Tuning a nanobody against an Acinetobacter lectin domain

The target is a ricin-type beta-trefoil lectin domain protein from Acinetobacter: MPTPMPYPAQTLQQKVKIKTYDGRCVDFSRSNQRSIQTSHCHDGTNQHFIFHPDQSITVQGKCLDVAGKQKHDGAEVIAYTCNGQSNQKWYLDGQRIRSADTGKCLDIYNGKMKMYSCNQNRGQKFSFIAL

The starting binder is a nanobody, numbered sequentially along its chain: QVQLVESGGGLVQAGGSLRLACIASGRTSSIKNMAWFRQAPGKEREFVAAISWSGGSTYYGESVKGRFTISRDNAKNTVYLQMNRLKPEDTAVYFCAAITLPGAWPFIIEAYQFWGQGTQVTVSS

The predicted pose of the binder on its target:
Amino acid sequence: MPTPMPYPAQTLQQKVKIKTYDGRCVDFSRSNQRSIQTSHCHDGTNQHFIFHPDQSITVQGKCLDVAGKQKHDGAEVIAYTCNGQSNQKWYLDGQRIRSADTGKCLDIYNGKMKMYSCNQNRGQKFSFIAL
Amino acid sequence: QVQLVESGGGLVQAGGSLRLACIASGRTSSIKNMAWFRQAPGKEREFVAAISWSGGSTYYGESVKGRFTISRDNAKNTVYLQMNRLKPEDTAVYFCAAITLPGAWPFIIEAYQFWGQGTQVTVSS
């Protein structure tokens, strides 16, 4: 059996811009310091998402979070203090980002990030640009 | 249980093209994603491109998007990296890597369990 290639226990953080189907970027709102929305793409750190091995996704030190651990379609997605709970854990399924808590998909709805049952709508398809 | 062998590296002038190949063998049915990473002298290994084994979703680093194309040939268990409009900054050892764990992030080096030995790409000005 091949041995795994040794690499150090790395703290290498991969900064990623998340692009939506219309060419905009996923954006942590500077104005309210809570909302996840879409905006024109720029180099500000409020558009730099860090994907972590523990399945969390952070922006400016806060975790992507399904507000209130809500499980229904339309639940709000925010940036919140990281607490390690399942509503802050995510995984990739093709171009979709899915909640480890519910299996629902991140979805751009009226410029805001929400949770919805996974479907084929363009609002659930993201592109990822590793910086 | 997965072995990866890279080929296609070499010396090329700026503006030129190269095509890298990575042949997977062993338990290839367990592969979820394959990727290319690169490491220039004195720099950390950085993500270049990845492709999902099913569905064919592709992912690119910002510095190579629009110039490099990752693709796969299912019949040959091979992943390719077509590198166009090469620049001296692309000079590096290029490594093929594979993920067998479901749900792992394709652009994070810690997610990759299996690695090739690397192939040198040198772009002269």

All structures and binding changes here are computational predictions, not measurements.

Does Y112F enhance predicted binding? Prediction: No, it diminishes it. Y112, in the binder's CDR3 loop, has no steady target contact, yet without its hydroxyl the nanobody cannot be placed confidently on the target. The contacts don't explain why.

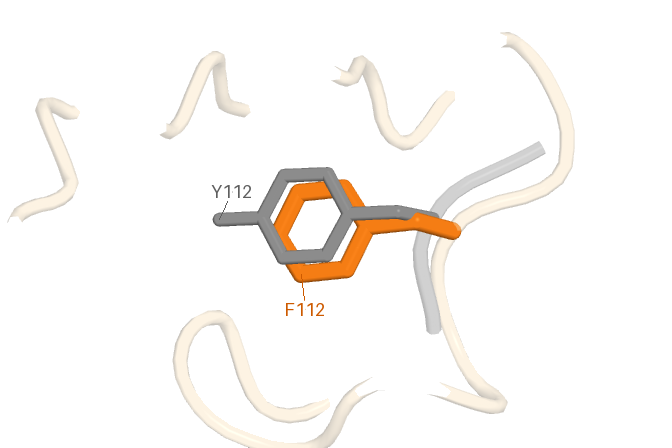
Y112F, with the old side chain gray and the new one orange; target residues, otherwise blue, are too distant to draw. These views use one predicted model apiece and draw its polar contacts as dashes; the description keeps to bonds found in a majority of the models.

Does I109V sacrifice modelled binding strength? Prediction: Yes, strength is lost. I109 in CDR3 rests against target Q10. Valine is one carbon smaller and may reach that loop less well, though the mutant's position is uncertain.

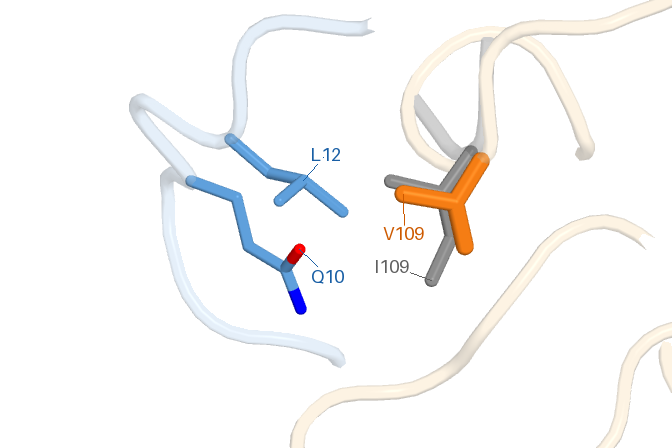
I109V, overlaid on the earlier pose, with target Q10 and L12.

Does S57T+Y59W+W105I reduce the binder's expected hold? Prediction: Yes, the hold is reduced. In CDR2, S57 touches target G94, while Y59 hydrogen-bonds to that glycine's backbone and lies against target L92 and F128. CDR3's W105 nestles among target F51, I57, W90, Y91 and L92. No reliable complex emerges for the mutant, and any of the substitutions could be responsible.

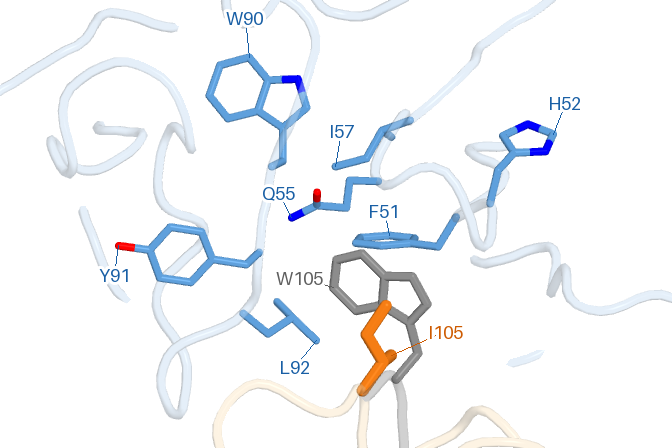
W105I with target F51, I57, W90, Y91 and L92.

Is computed binding enhanced by Y59L+A111D+Y112L? Prediction: No, it is diminished. Leucine cannot reproduce Y59's side-chain hydrogen bond to target G94, while binder A111 and Y112 have no steady contacts to lose. That bond is one suspect, but the mutant's placement is too doubtful to tell.

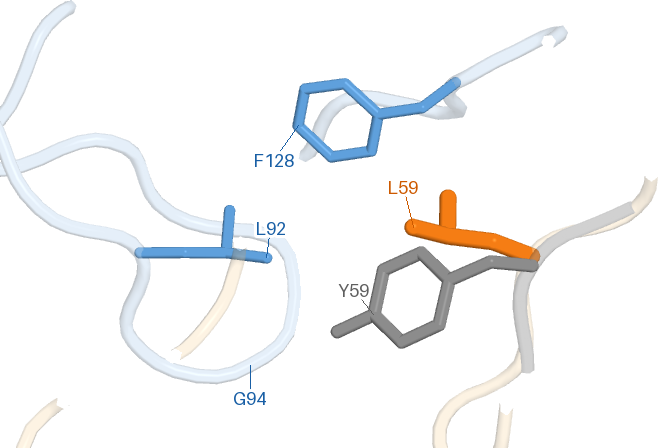
Y59L, overlaid on the earlier pose, with target L92, G94 and F128.

Does F107Y+E110L+Y112T sacrifice predicted strength? Prediction: Yes, strength falls. In CDR3, F107 sits against target Q14, V16, F51 and F128, and E110 meets target Y7 and Q10. The mutant brings a hydroxyl to a mostly oily patch, removes a charge and shrinks residue 112. Its pose is unresolved, and these effects cannot be separated.

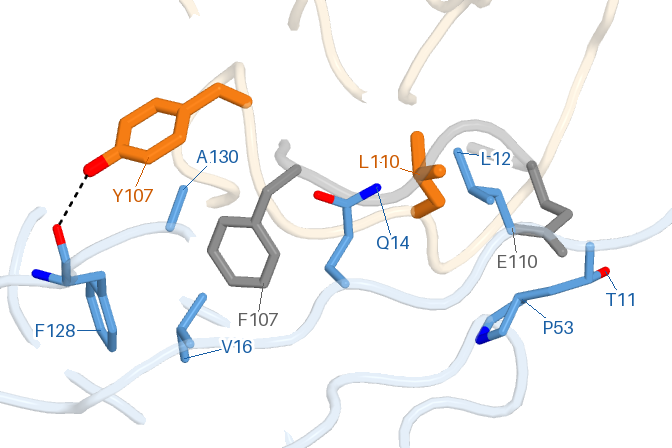
F107Y+E110L with target residues including L12, Q14, V16 and F128.

Does G103I loosen the modelled hold? Prediction: Yes, it loosens. G103 in CDR3 only grazes target Y91. A branched side chain may crowd the loop or restrict a bend that glycine allows, but there is no dependable pose to check.

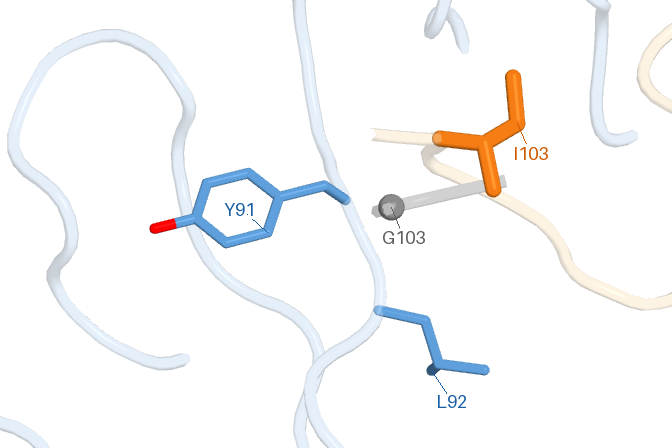
G103I with target Y91 and L92.

Does I109S enhance expected binding? Prediction: No, binding weakens. Small, polar serine replaces the isoleucine touching target Q10, and the binder's placement becomes uncertain. Together with I109V, this suggests that the position benefits from isoleucine's bulk.

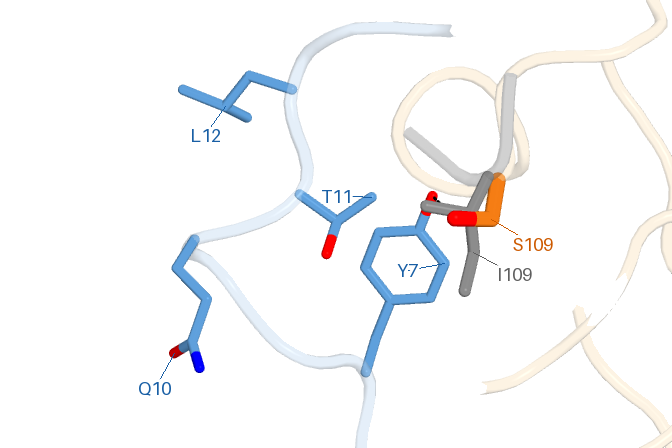
I109S with target Y7, Q10, T11 and L12.

Does S57R cost computed binding strength? Prediction: Yes, strength drops. The binder's compact serine fits against target G94. A long, charged arginine may be hard to accommodate beside that loop, although its contacts cannot be assigned reliably.

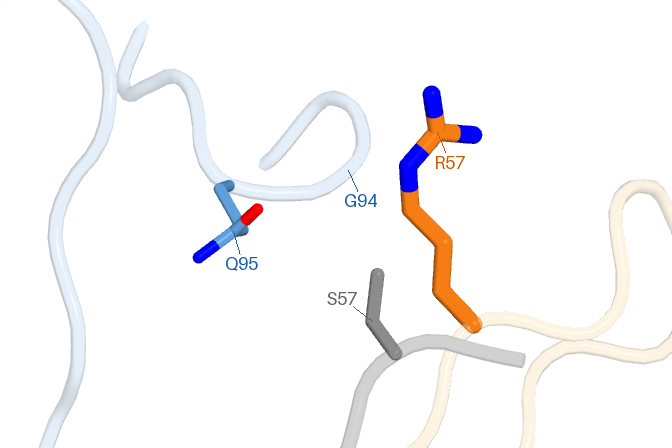
S57R with target G94 and Q95.

Does Y59H reduce the predicted hold? Prediction: Yes, the hold weakens. Tyrosine covers target L92 and F128 while reaching the backbone of G94. Shorter, more polar histidine probably struggles to do both, and the mutant finds no convincing position.

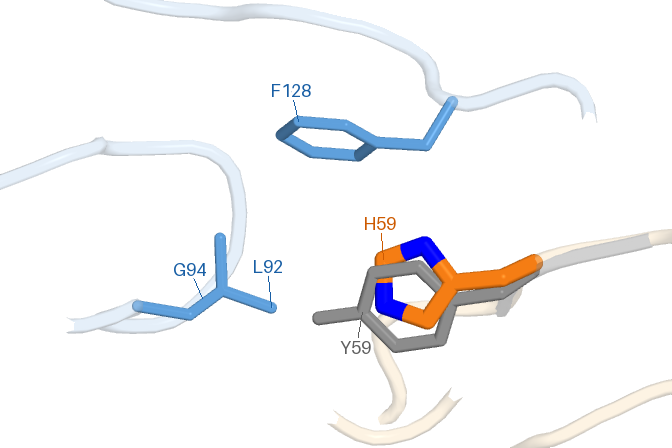
Y59H, overlaid on the earlier pose, with target L92, G94 and F128.

Is modelled binding enhanced by F107K+I109E+Y112E? Prediction: No, it declines. Three CDR3 side chains become charged, including those facing target F51 and Q10. Burying charge is costly, a plausible explanation, but the uncertain complex singles out no substitution.

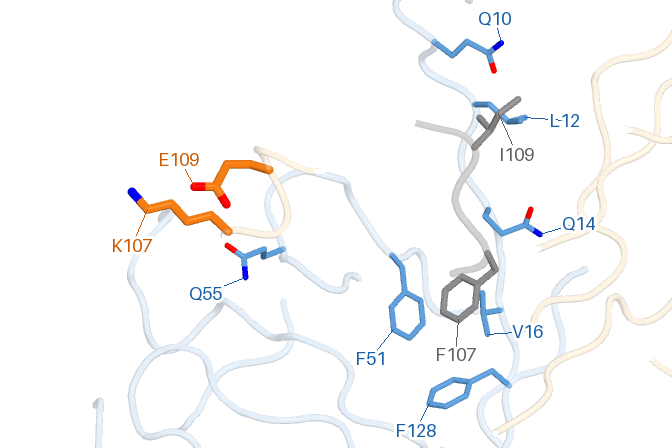
F107K+I109E, overlaid on the earlier pose, with target residues including Q10, V16, F51 and F128.

Does F107V sacrifice expected strength? Prediction: Yes, strength is sacrificed. Valine is still hydrophobic, but likely too small to span target Q14, V16, F51 and F128 as the ring does. Where this mutant sits is unclear.

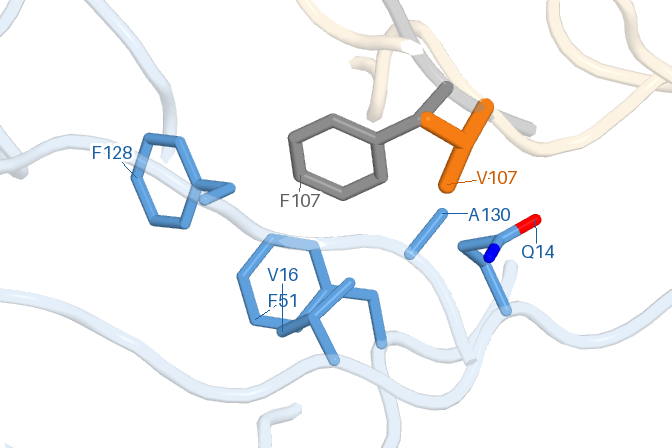
F107V with target Q14, V16, F51, F128 and A130.

Does W105F reduce the computed hold? Prediction: No, the hold becomes far firmer. Phenylalanine gives up tryptophan's hydrogen bond to the backbone of target H52, but keeps F51, I57, W90, Y91 and L92 as partners and adds Q55. The smaller ring may fit this hydrophobic patch better. Elsewhere, binder E44, in the framework, gains target L12, binder I108 gains target P53, and binder I109 leaves target Q10. This mutant replaces the starting design as the baseline.

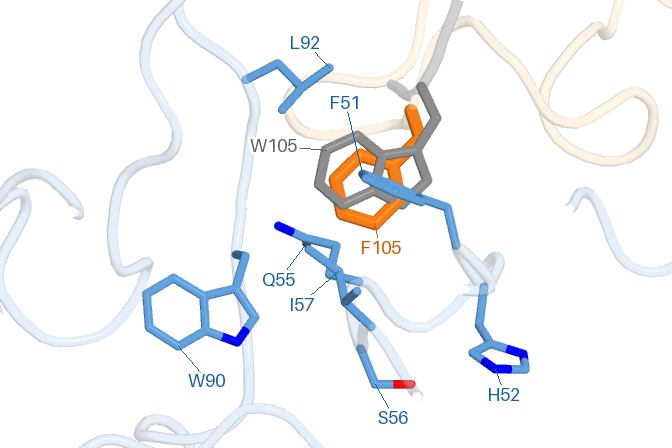
W105F with target residues including F51, Q55, I57, W90 and L92.

Does I109P enhance predicted binding? Prediction: No, it diminishes it. Binder I109 now touches target Y7, as does the proline, while target L12 trades binder E44 for E110. That exchange explains little, though proline may constrain CDR3 unfavorably.

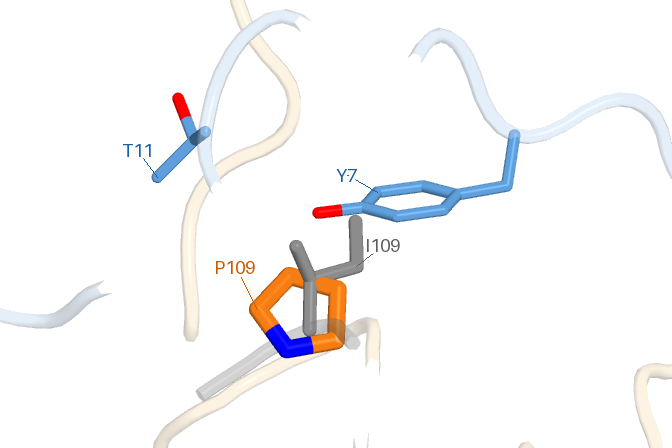
I109P with target Y7 and T11.

Does A111Q sacrifice modelled strength? Prediction: No, strength improves. Alanine at this CDR3 position has no steady partner, whereas the longer glutamine reaches target P53. The added packing plausibly accounts for the gain, and A111Q joins W105F in the baseline.

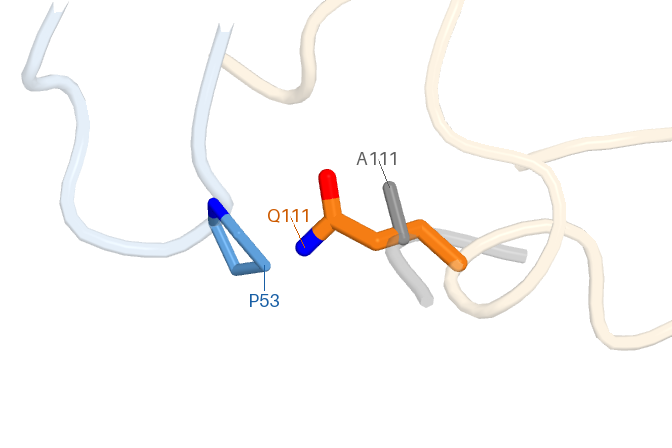
A111Q with target P53.

Does K32Y+N33A+E110S loosen the expected hold? Prediction: Yes, it loosens. None of these residues steadily contacts the target in the baseline. In CDR1, Y32 now brushes target L92 and A33 stays unengaged. Binder S110 gains a backbone hydrogen bond with target T11 and leans on L12. These added contacts don't explain the loss.

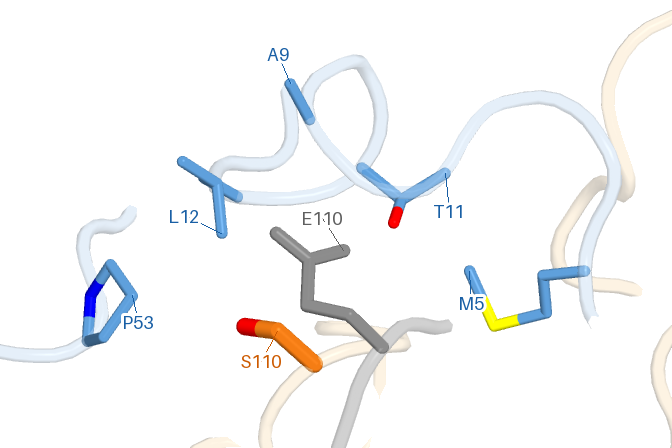
E110S with target M5, A9, T11, L12 and P53.

Is computed binding enhanced by Y59L+P106F+Q111V? Prediction: No, it is greatly diminished. Binder L59 keeps target F128 but loses L92 and the hydrogen bond to G94. In CDR3, F106 touches target L92 as proline did, and V111 lets go of target P53. Binder G103 and E110 gain contacts, but binder S57, Y60 and E62 lose theirs with target G94, A130 and I129, respectively. Together, the substitutions seem to unsettle CDR2 and the adjoining framework.

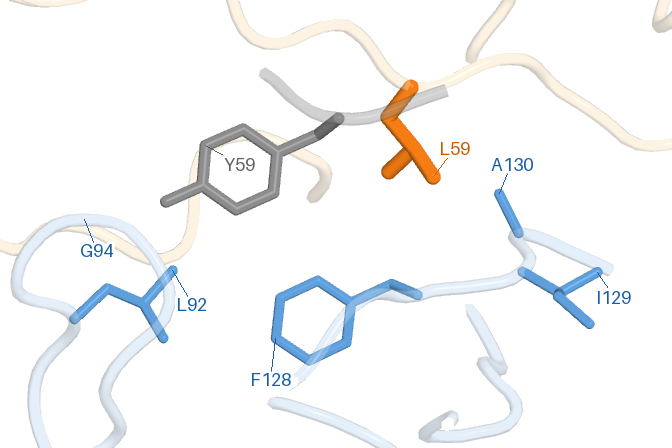
Y59L with target L92, G94, F128, I129 and A130.

Does G55D+I108L+E110S sacrifice predicted strength? Prediction: No, strength improves. In CDR3, L108 keeps isoleucine's target partners F51, H52 and P53 and adds Q13 and Q14. Previously unengaged, CDR2 position 55 now skims target G94, and binder position 110 skims target L12 and P53. Binder E44 gains packing with target Q10 and hydrogen bonds to T11, although binder Y59 loses target L92 and binder Q111 loses target P53. Leucine's different branching may help, but no substitution can be credited alone. All three enter the baseline.

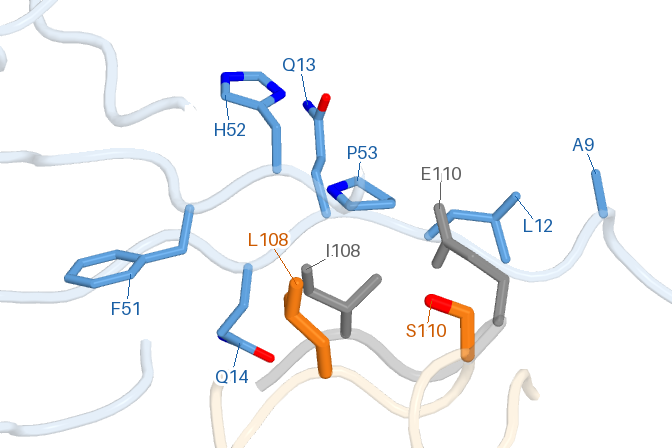
I108L+E110S with target residues including L12, Q13, Q14, F51 and P53.

Does F107Y reduce the modelled hold? Prediction: Yes, sharply. Binder F107 lies against target Q14, V16, F51, L92 and F128, and one added hydroxyl leaves the complex without a trustworthy pose. This largely nonpolar site may offer it neither room nor a hydrogen-bond partner.

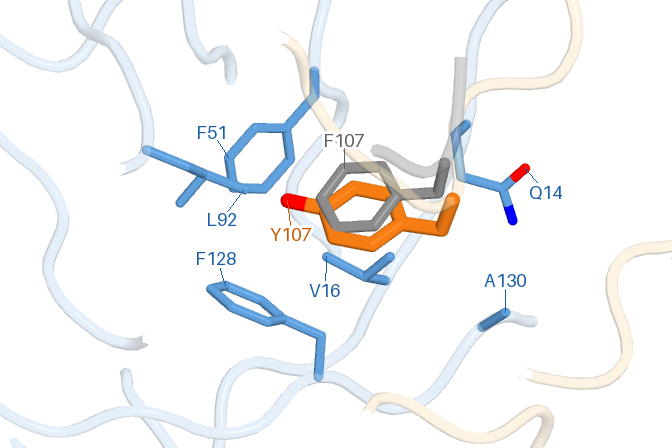
F107Y with target Q14, V16, F51, L92, F128 and A130.

The best design carries G55D+W105F+I108L+E110S+A111Q, has a confidently modelled interface and is predicted to bind far better than the start: QVQLVESGGGLVQAGGSLRLACIASGRTSSIKNMAWFRQAPGKEREFVAAISWSDGSTYYGESVKGRFTISRDNAKNTVYLQMNRLKPEDTAVYFCAAITLPGAFPFLISQYQFWGQGTQVTVSS

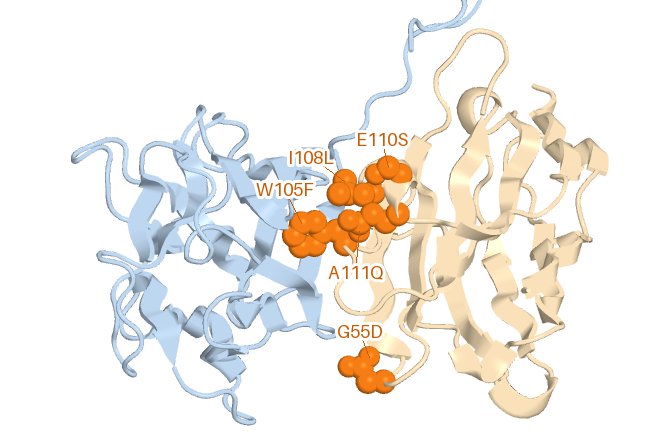
The final complex, with the target pale blue, the binder pale orange and side chains that differ from the start as orange spheres.

What does this target want? The predictions favor a closely fitted hydrophobic stretch of CDR3 around target F51, L92 and F128. On the binder, that means phenylalanine over tryptophan at 105, phenylalanine at 107, and isoleucine at 109 near target Q10. Leucine at 108 packs broadly, though its support comes only from a combined mutant. Glutamine is favored over alanine at 111, even if its contact with target P53 does not persist.

Outside CDR3, the predictions favor keeping the binder's small S57 and hydrogen-bonding Y59 beside target G94. The framework also carries part of the interface: E44 hydrogen-bonds to target T11, and Y60 and E62 pair their backbones with target A130.

The binder changes they disfavor are a hydroxyl or a small side chain at 107, a smaller residue or proline at 109, histidine at 59, and bulky replacements at 57 or 103. They also favor leaving Y112 alone, despite its lack of a steady target contact.